# Nanobody substitutions against PRTRC system protein C

This site on PRTRC system protein C, from Betaproteobacteria, poses a mixed chemical problem. A helix presents aromatic and aliphatic side chains, while the neighboring strand and loops include charged and polar groups. A binder has to cover the nonpolar surface without stripping water from polar groups that it cannot pair with.

Target sequence: MSLTPVAVRRIFIYNGRTLPDPDPQMAPEAVKQFYSAIHADLTNAAVEGGNFEGDTQTYEFRRGVGTKG

Starting nanobody (VHH): QVQLVESGGGMVQPGGSLRLSCAASGFTFSDAALSWVRRAPGKGPEWVSTIDKDGTRTDYADSVKGRFTISRDNAKNTLYLQMNSLKPEDTALYYCAKLTHEDDEIDVYWGQGTQVTVSS

This is the structural model for those sequences.
């Protein structure tokens, strides 16, 4: 019928820790909320990154803290 | 062997209610964080709700807040999703998922899904 696309490998970084991709078709914001079950402060975190390192796309979740330069 | 079996789906009119269940086996249920994820026709997976291992923290997608309630019964190894005020856009295949994080290994397991169809 149709080919399933080969997804880019994705990893998600939170506080220097690597969280694997639960589903390659899940939006990064949804991945953040998925992991909030074990990392409660992710509820207010921002999704940053999306940059490639080789064939791996890396996102970072930054905690929702106040403004800081 | 991990098994997650969803049930409780069906057809319902807008404004109606359904309660989904996910029966779990093959792992220590009380050690796992659990989620509901849905896949609407032609779309990728959308996170719906998450509950931590003892049920003290829950969270919901903005699109379902105030209408859906996640809960768990660790004595029965069952996860629930109470869905009220259903809308046509809630039509999807609903999966339960578990997330286990031990050492450097994270495993995500999905059920087969239960179909929810909301149409007038």
């Amino acid at each position: 019928m149709s080919l399933t696309p080969v997804a880019v490998r994705r990893i998600f970084i939170y506080n220097g820790r690597t969280l694997p991709d639960p589903d390659p078709q899940m939006a990064p914001e949804a991945v953040k909320q998925f992991y909030s079950a074990i990392h409660a402060d992710l509820t207010n975190a921002a999704v940053e990154g999306g940059n490639f390192e080789g064939d791996t796309q890396t996102y970072e979740f930054r905690r929702g803290v106040g403004t800081k330069g | 062997q991990v098994q997650l079996v969803e049930s409780g789906g069906g057809m319902v009119q807008p404004g109606g209610s359904l309660r989904l269940s996910c029966a779990a086996s093959g792992f220590t249920f009380s050690d796992a964080a659990l989620s509901w994820v849905r896949r609407a026709p032609g779309k990728g997976p959308e996170w719906v709700s998450t509950i931590d291992k003892d049920g003290t923290r829950t969270d919901y997608a903005d699109s379902v807040k105030g209408r859906f309630t996640i809960s768990r019964d660790n004595a029965k190894n069952t996860l629930y999703l109470q869905m009220n005020s259903l809308k046509p856009e809630d039509t999807a295949l609903y999966y339960c998922a578990k997330l286990t994080h031990e050492d450097d290994e994270i495993d995500v397991y999905w059920g087969q899904g239960t179909q929810v169809t909301v149409s007038s």

Numbering runs sequentially along each chain and follows no antibody scheme. Nothing here has been assayed: the structures and all effects on binding are a model's predictions.

At the start, the binder's A97, L99, I106 and V108 in CDR3 cover a patch around target F34 and Y35. Framework W47 lies against the same helix, and binder R39 forms a salt bridge with target D23. Each variant is made from the template, the best design so far, and compared with it.

## Variant 1: S35V and D59Y

Together, S35V in CDR1 and D59Y in CDR2 leave predicted binding about the same. Valine meets target F34 as serine does. Aspartate 59 only grazes target Q33, S36 and T43, whereas tyrosine rests on T43, and binder H101 gains a hydrogen bond to target R17. These added contacts bring no net benefit, and the starting design remains the template.

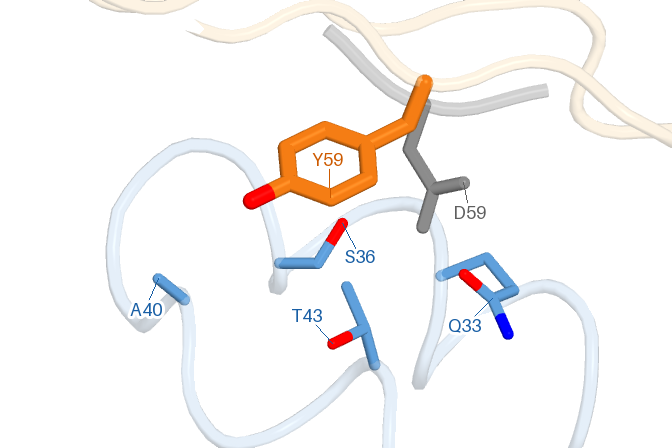
D59Y, with the old side chain in gray, the new one in orange and target Q33, S36, A40 and T43 in blue. These views use one predicted model apiece and draw its polar contacts as dashes; the text goes by what most predictions agree on, which may be fewer bonds.

## Variant 2: T50L

T50L, in CDR2, ranks level with the template. Threonine contacts target A37, and the longer, nonpolar leucine reaches S36 as well. There seems to be room beside the helix, but little reward for filling it this way. The substitution is not kept.

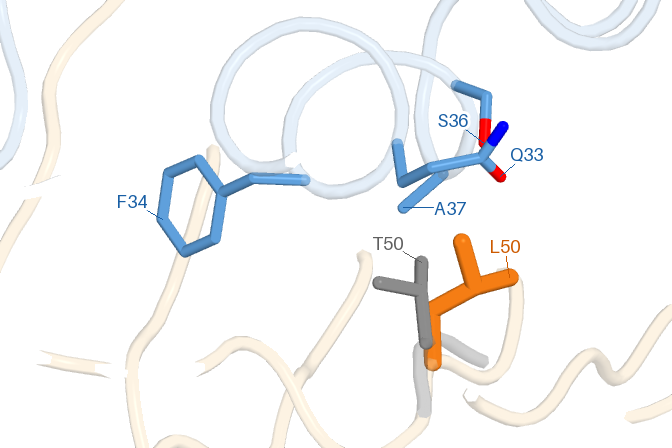
T50L beside target Q33, F34, S36 and A37.

## Variant 3: D52N

Predicted binding is essentially unchanged by D52N. Both the acid and the amide at this CDR2 position only brush target A37, so the charge probably matters little to the interface. D52 stays.

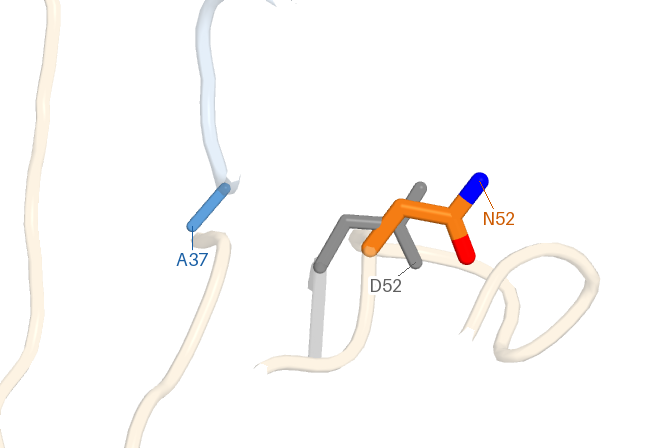
D52N with target A37.

## Variant 4: L99I

L99I, in CDR3, is predicted to improve binding. Both isomers touch target F34, Y35 and I38, so the contacts alone do not explain the gain. Isoleucine branches nearer the backbone, which may fit this nonpolar face more closely or restrain the loop. This variant becomes the template.

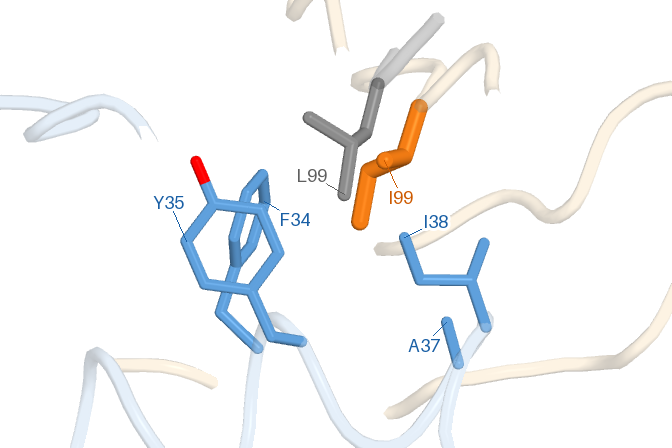
L99I against target F34, Y35, A37 and I38.

## Variant 5: I99N

With I99N, predicted binding is weaker. Asparagine keeps the contact with target F34 but loses Y35 and I38, and binder W110 also comes away from target F34. An amide is costly to bury without hydrogen-bond partners, which likely makes it a poor match for this patch. I99 is retained.

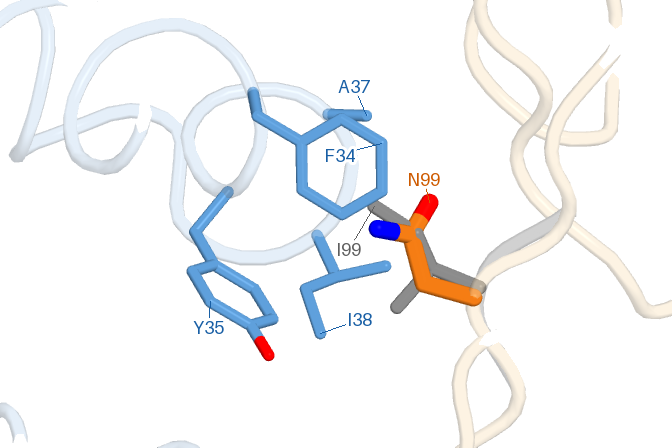
I99N among target F34, Y35, A37 and I38.

## Variant 6: E105D

E105D makes no appreciable difference in silico. Neither acid holds a lasting contact with the target from this CDR3 position, which fits the indifference to length. Binder H101 picks up a contact with target I38, but the template does not change.

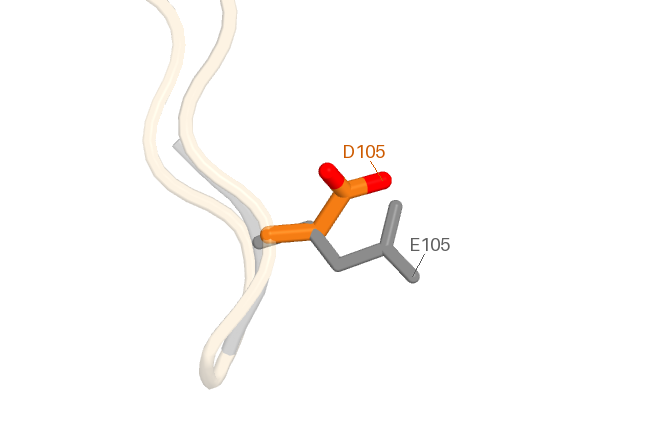
E105D, with no target residue near enough to be drawn.

## Variant 7: V108I

The CDR3 substitution V108I outperforms the template in silico. Valine lies against target F34 and Y35, while isoleucine lies against P22 and F34. The extra carbon may help span the nonpolar surface between the target's loop and helix. I108 is carried forward with I99.

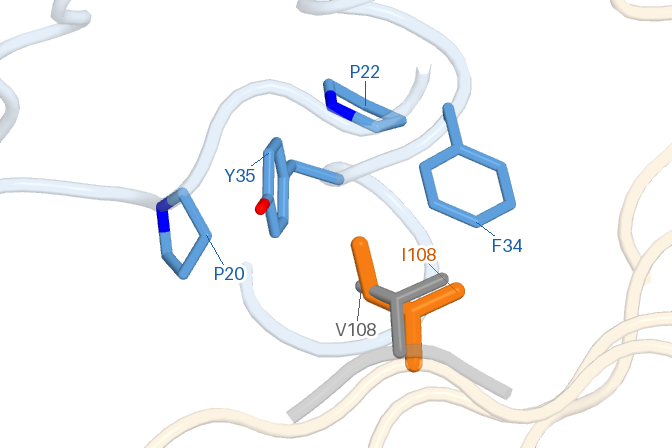
V108I near target P20, P22, F34 and Y35.

## Variant 8: I108S

I108S is predicted to impair binding. Serine still touches target F34 but no longer reaches P22. Elsewhere, binder S35 loses target F34, while binder W47 gains target A30. A small hydroxyl side chain probably leaves the proline and phenyl rings poorly covered, and the template keeps I108.

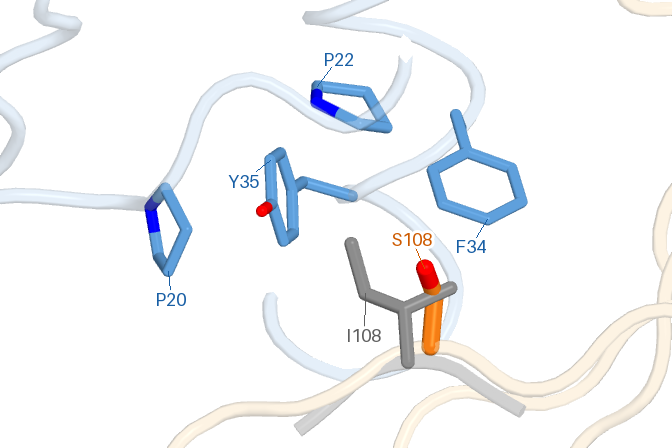
I108S with target P20, P22, F34 and Y35.

## Variant 9: R57M and I99Y

The variant combining R57M in CDR2 with I99Y ranks far worse. In the template, R57 hydrogen-bonds to the backbone of target S36 and leans on A40, while I99 covers target F34, Y35 and I38. The variant cannot be placed reliably on the target, so its contacts are unknown. Methionine cannot donate arginine's hydrogen bond, and tyrosine may be too bulky, but the effects cannot be separated. Neither is kept.

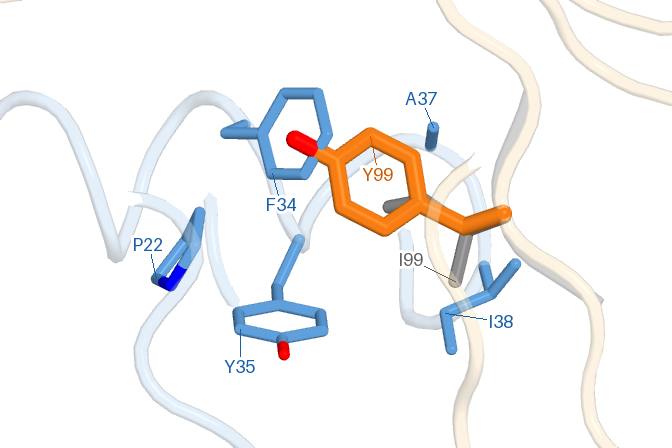
I99Y, with the variant laid onto the earlier design's pose, beside target P22, F34, Y35, A37 and I38.

## Variant 10: L34F and T50V

With L34F in CDR1 and T50V in CDR2, the nanobody is predicted to bind better. Binder L34 has no persistent target contact, and its replacement only skims target A37. Valine swaps threonine's hydroxyl for a methyl, keeping target A37 and adding target F34.

Binder V37, W47 and I106 gain contacts with target M26, A30 and Y35, respectively, while I99 loses target Y35. A better nonpolar fit at position 50 is plausible, as is repacking within the binder around the new ring, so neither substitution can take the credit alone. Both enter the template.

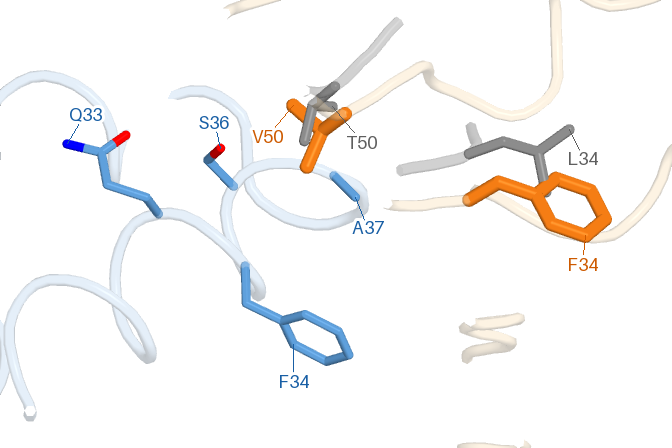
Binder substitutions T50V and L34F, with target Q33, F34, S36 and A37.

## Variant 11: I108V

The reversion I108V ranks about the same as the template. Isoleucine now touches target P22, F34 and Y35, and valine gives up P22. Meanwhile binder I99 regains target Y35 as I106 loses it. The advantage of isoleucine in variant 7 thus appears to depend on its surroundings, perhaps because neighboring side chains can share this surface in different ways. I108 stays.

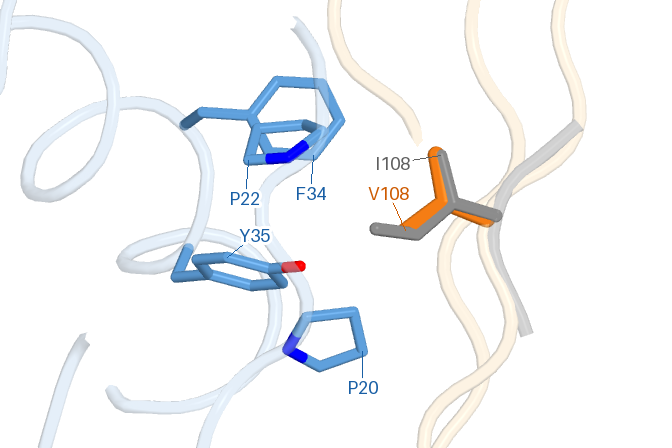
I108V alongside target P20, P22, F34 and Y35.

## Variant 12: I106L

I106L, in CDR3, underperforms in silico. Isoleucine sits against target P20, Y35 and I38. Leucine keeps P20 and Y35 but trades I38 on the helix for L19 on the strand. Since size and hydrophobicity hardly change, shape is the likely cause, and I106 is retained.

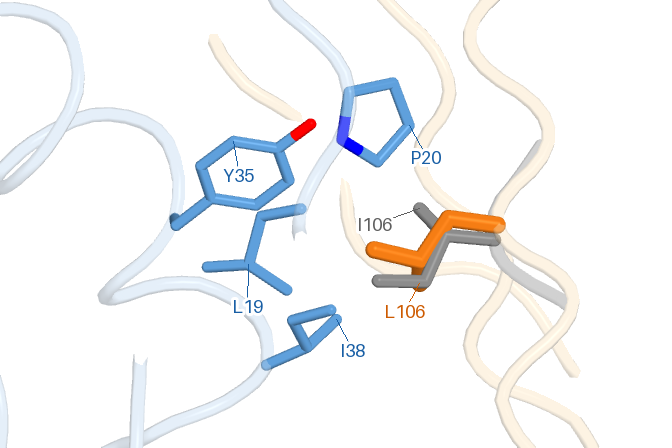
I106L among target L19, P20, Y35 and I38.

## Variant 13: A33F and I99W

Predicted binding is far weaker when A33F in CDR1 is paired with I99W. Position 33 leaves target A37 and only grazes D23, while position 99 goes from target F34 and I38 to P22 and F34. The binder shifts as a whole: W47 loses target A30, V50 loses target F34, and R57 loses its hydrogen bond to the backbone of target S36. One or both rings probably cannot fit the original arrangement, and the pair is dropped.

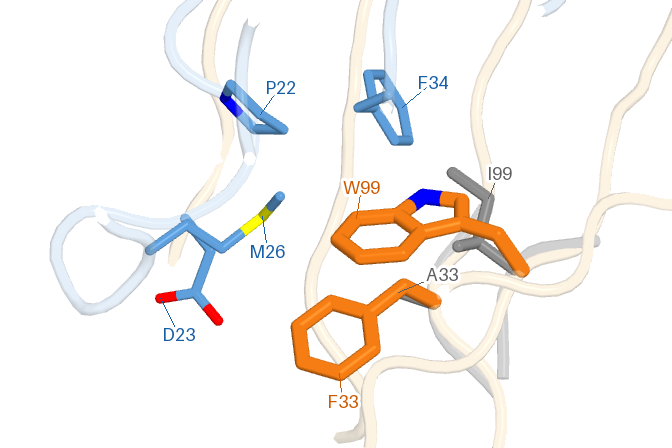
I99W and A33F, with the old binder laid onto the new pose, near target P22, D23, M26 and F34.

## Variant 14: S35V

On its own, S35V is predicted to bind worse. Either side chain touches target F34, but with valine present, binder W47 and V50 both lose that ring. Valine may crowd its neighbors away from it. The same substitution is tolerated in variant 1, alongside D59Y and on an earlier template, so the penalty seems to depend on context. S35 remains.

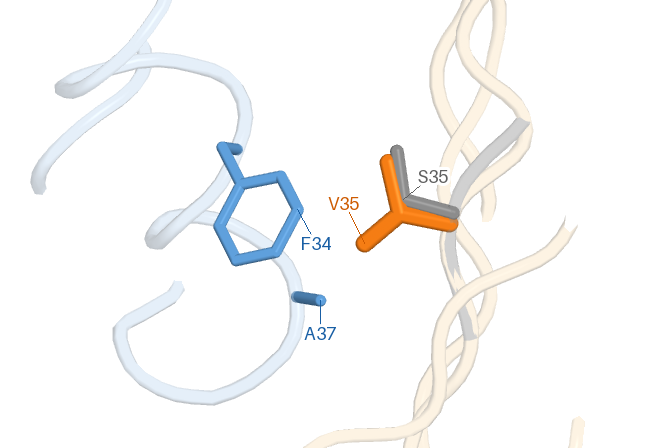
S35V next to target F34 and A37.

## Variant 15: I106F

I106F ranks worse than the template. Phenylalanine keeps target P20 and I38 but exchanges Y35 for L19, while binder I99 picks up target Y35. Like leucine, it reaches the strand and gives up part of the helix, suggesting that isoleucine's hold on both Y35 and I38 is the better fit. The template is unchanged.

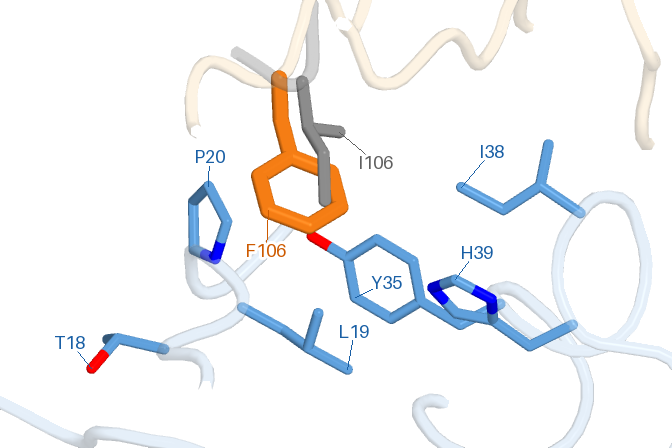
I106F with target T18, L19, P20, Y35, I38 and H39.

## Variant 16: D104W

D104W, in CDR3, is predicted to bind about as well as the template. Aspartate makes only glancing contact with target R17, and tryptophan finds no stable partner. A large nonpolar surface apparently adds nothing without something to lie against, and D104 stays.

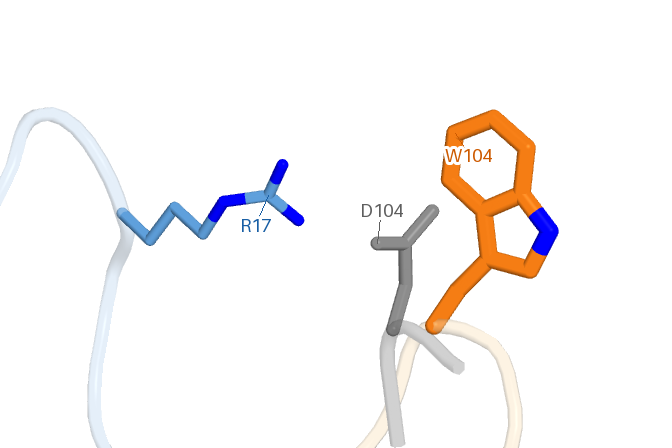
D104W near target R17.

## Variant 17: H101E

Predicted binding is stronger with H101E in CDR3. Histidine rests on target I38, whereas glutamate forms a salt bridge with target R17 and a hydrogen bond to target H39. Binder D104 also gains a backbone hydrogen bond to R17. The carboxylate likely complements this polar rim and may help settle the adjoining loop. E101 joins the template.

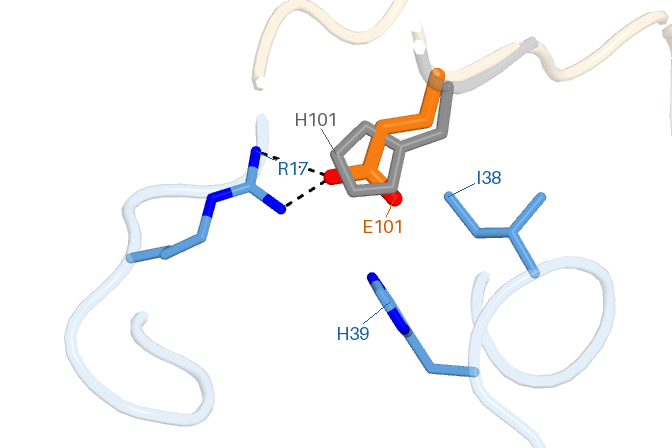
H101E beside target R17, I38 and H39.

## Variant 18: I99F

I99F is predicted to impair binding severely. Isoleucine touches target F34 and I38, and phenylalanine adds Y35 and A37, so lost contacts do not explain the result. The ring may be too large to sit against the helix without strain. This fits the tyrosine and tryptophan variants too, although only here is an aromatic residue at position 99 tested alone. I99 is kept.

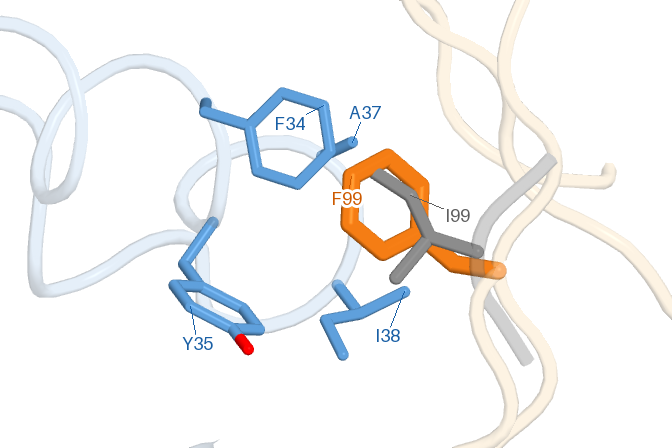
I99F against target F34, Y35, A37 and I38.

## The final design: L34F, T50V, L99I, H101E and V108I

Variant 17 is the best of the series. It ranks far better than the starting design, and its interface is predicted with confidence.

Final sequence: QVQLVESGGGMVQPGGSLRLSCAASGFTFSDAAFSWVRRAPGKGPEWVSVIDKDGTRTDYADSVKGRFTISRDNAKNTLYLQMNSLKPEDTALYYCAKITEEDDEIDIYWGQGTQVTVSS

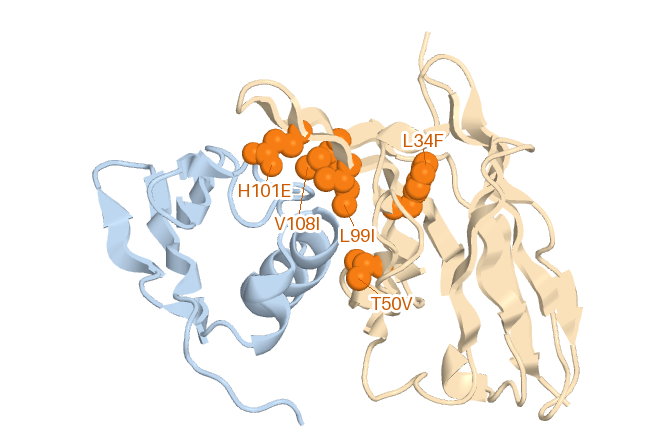
The whole final complex, with the target in pale blue, the binder in pale orange and side chains that differ from the start as orange spheres.

## What this target wants from a binder

The predictions favor a closely fitted aliphatic surface over target F34, Y35 and I38 and the nearby P20 and P22. Isoleucine is the best residue tried at binder positions 99 and 106, where even leucine ranks lower. Position 108 favors isoleucine or, in some surroundings, valine. Around target F34, the preferred arrangement has a small serine at binder position 35, together with V37, W47, V50, A97 and W110, although V50 is supported only as a pair with L34F.

At the rim, the predictions favor complementary polar groups, most clearly glutamate at binder position 101 facing target R17 and H39. The final model also pairs binder D104 with target R17, binder R39 with target D23 and Q25, and binder R57 with the helix backbone, though the value of these pairings is not isolated.

The substitutions to avoid are aromatic rings at binder position 99 above all, then phenylalanine at 106, small polar residues at 99 or 108, and valine at 35 in the final setting. The changes tried at peripheral positions 52, 104 and 105 make little predicted difference. At this site, matching shape and polarity appears to count for more than touching additional residues.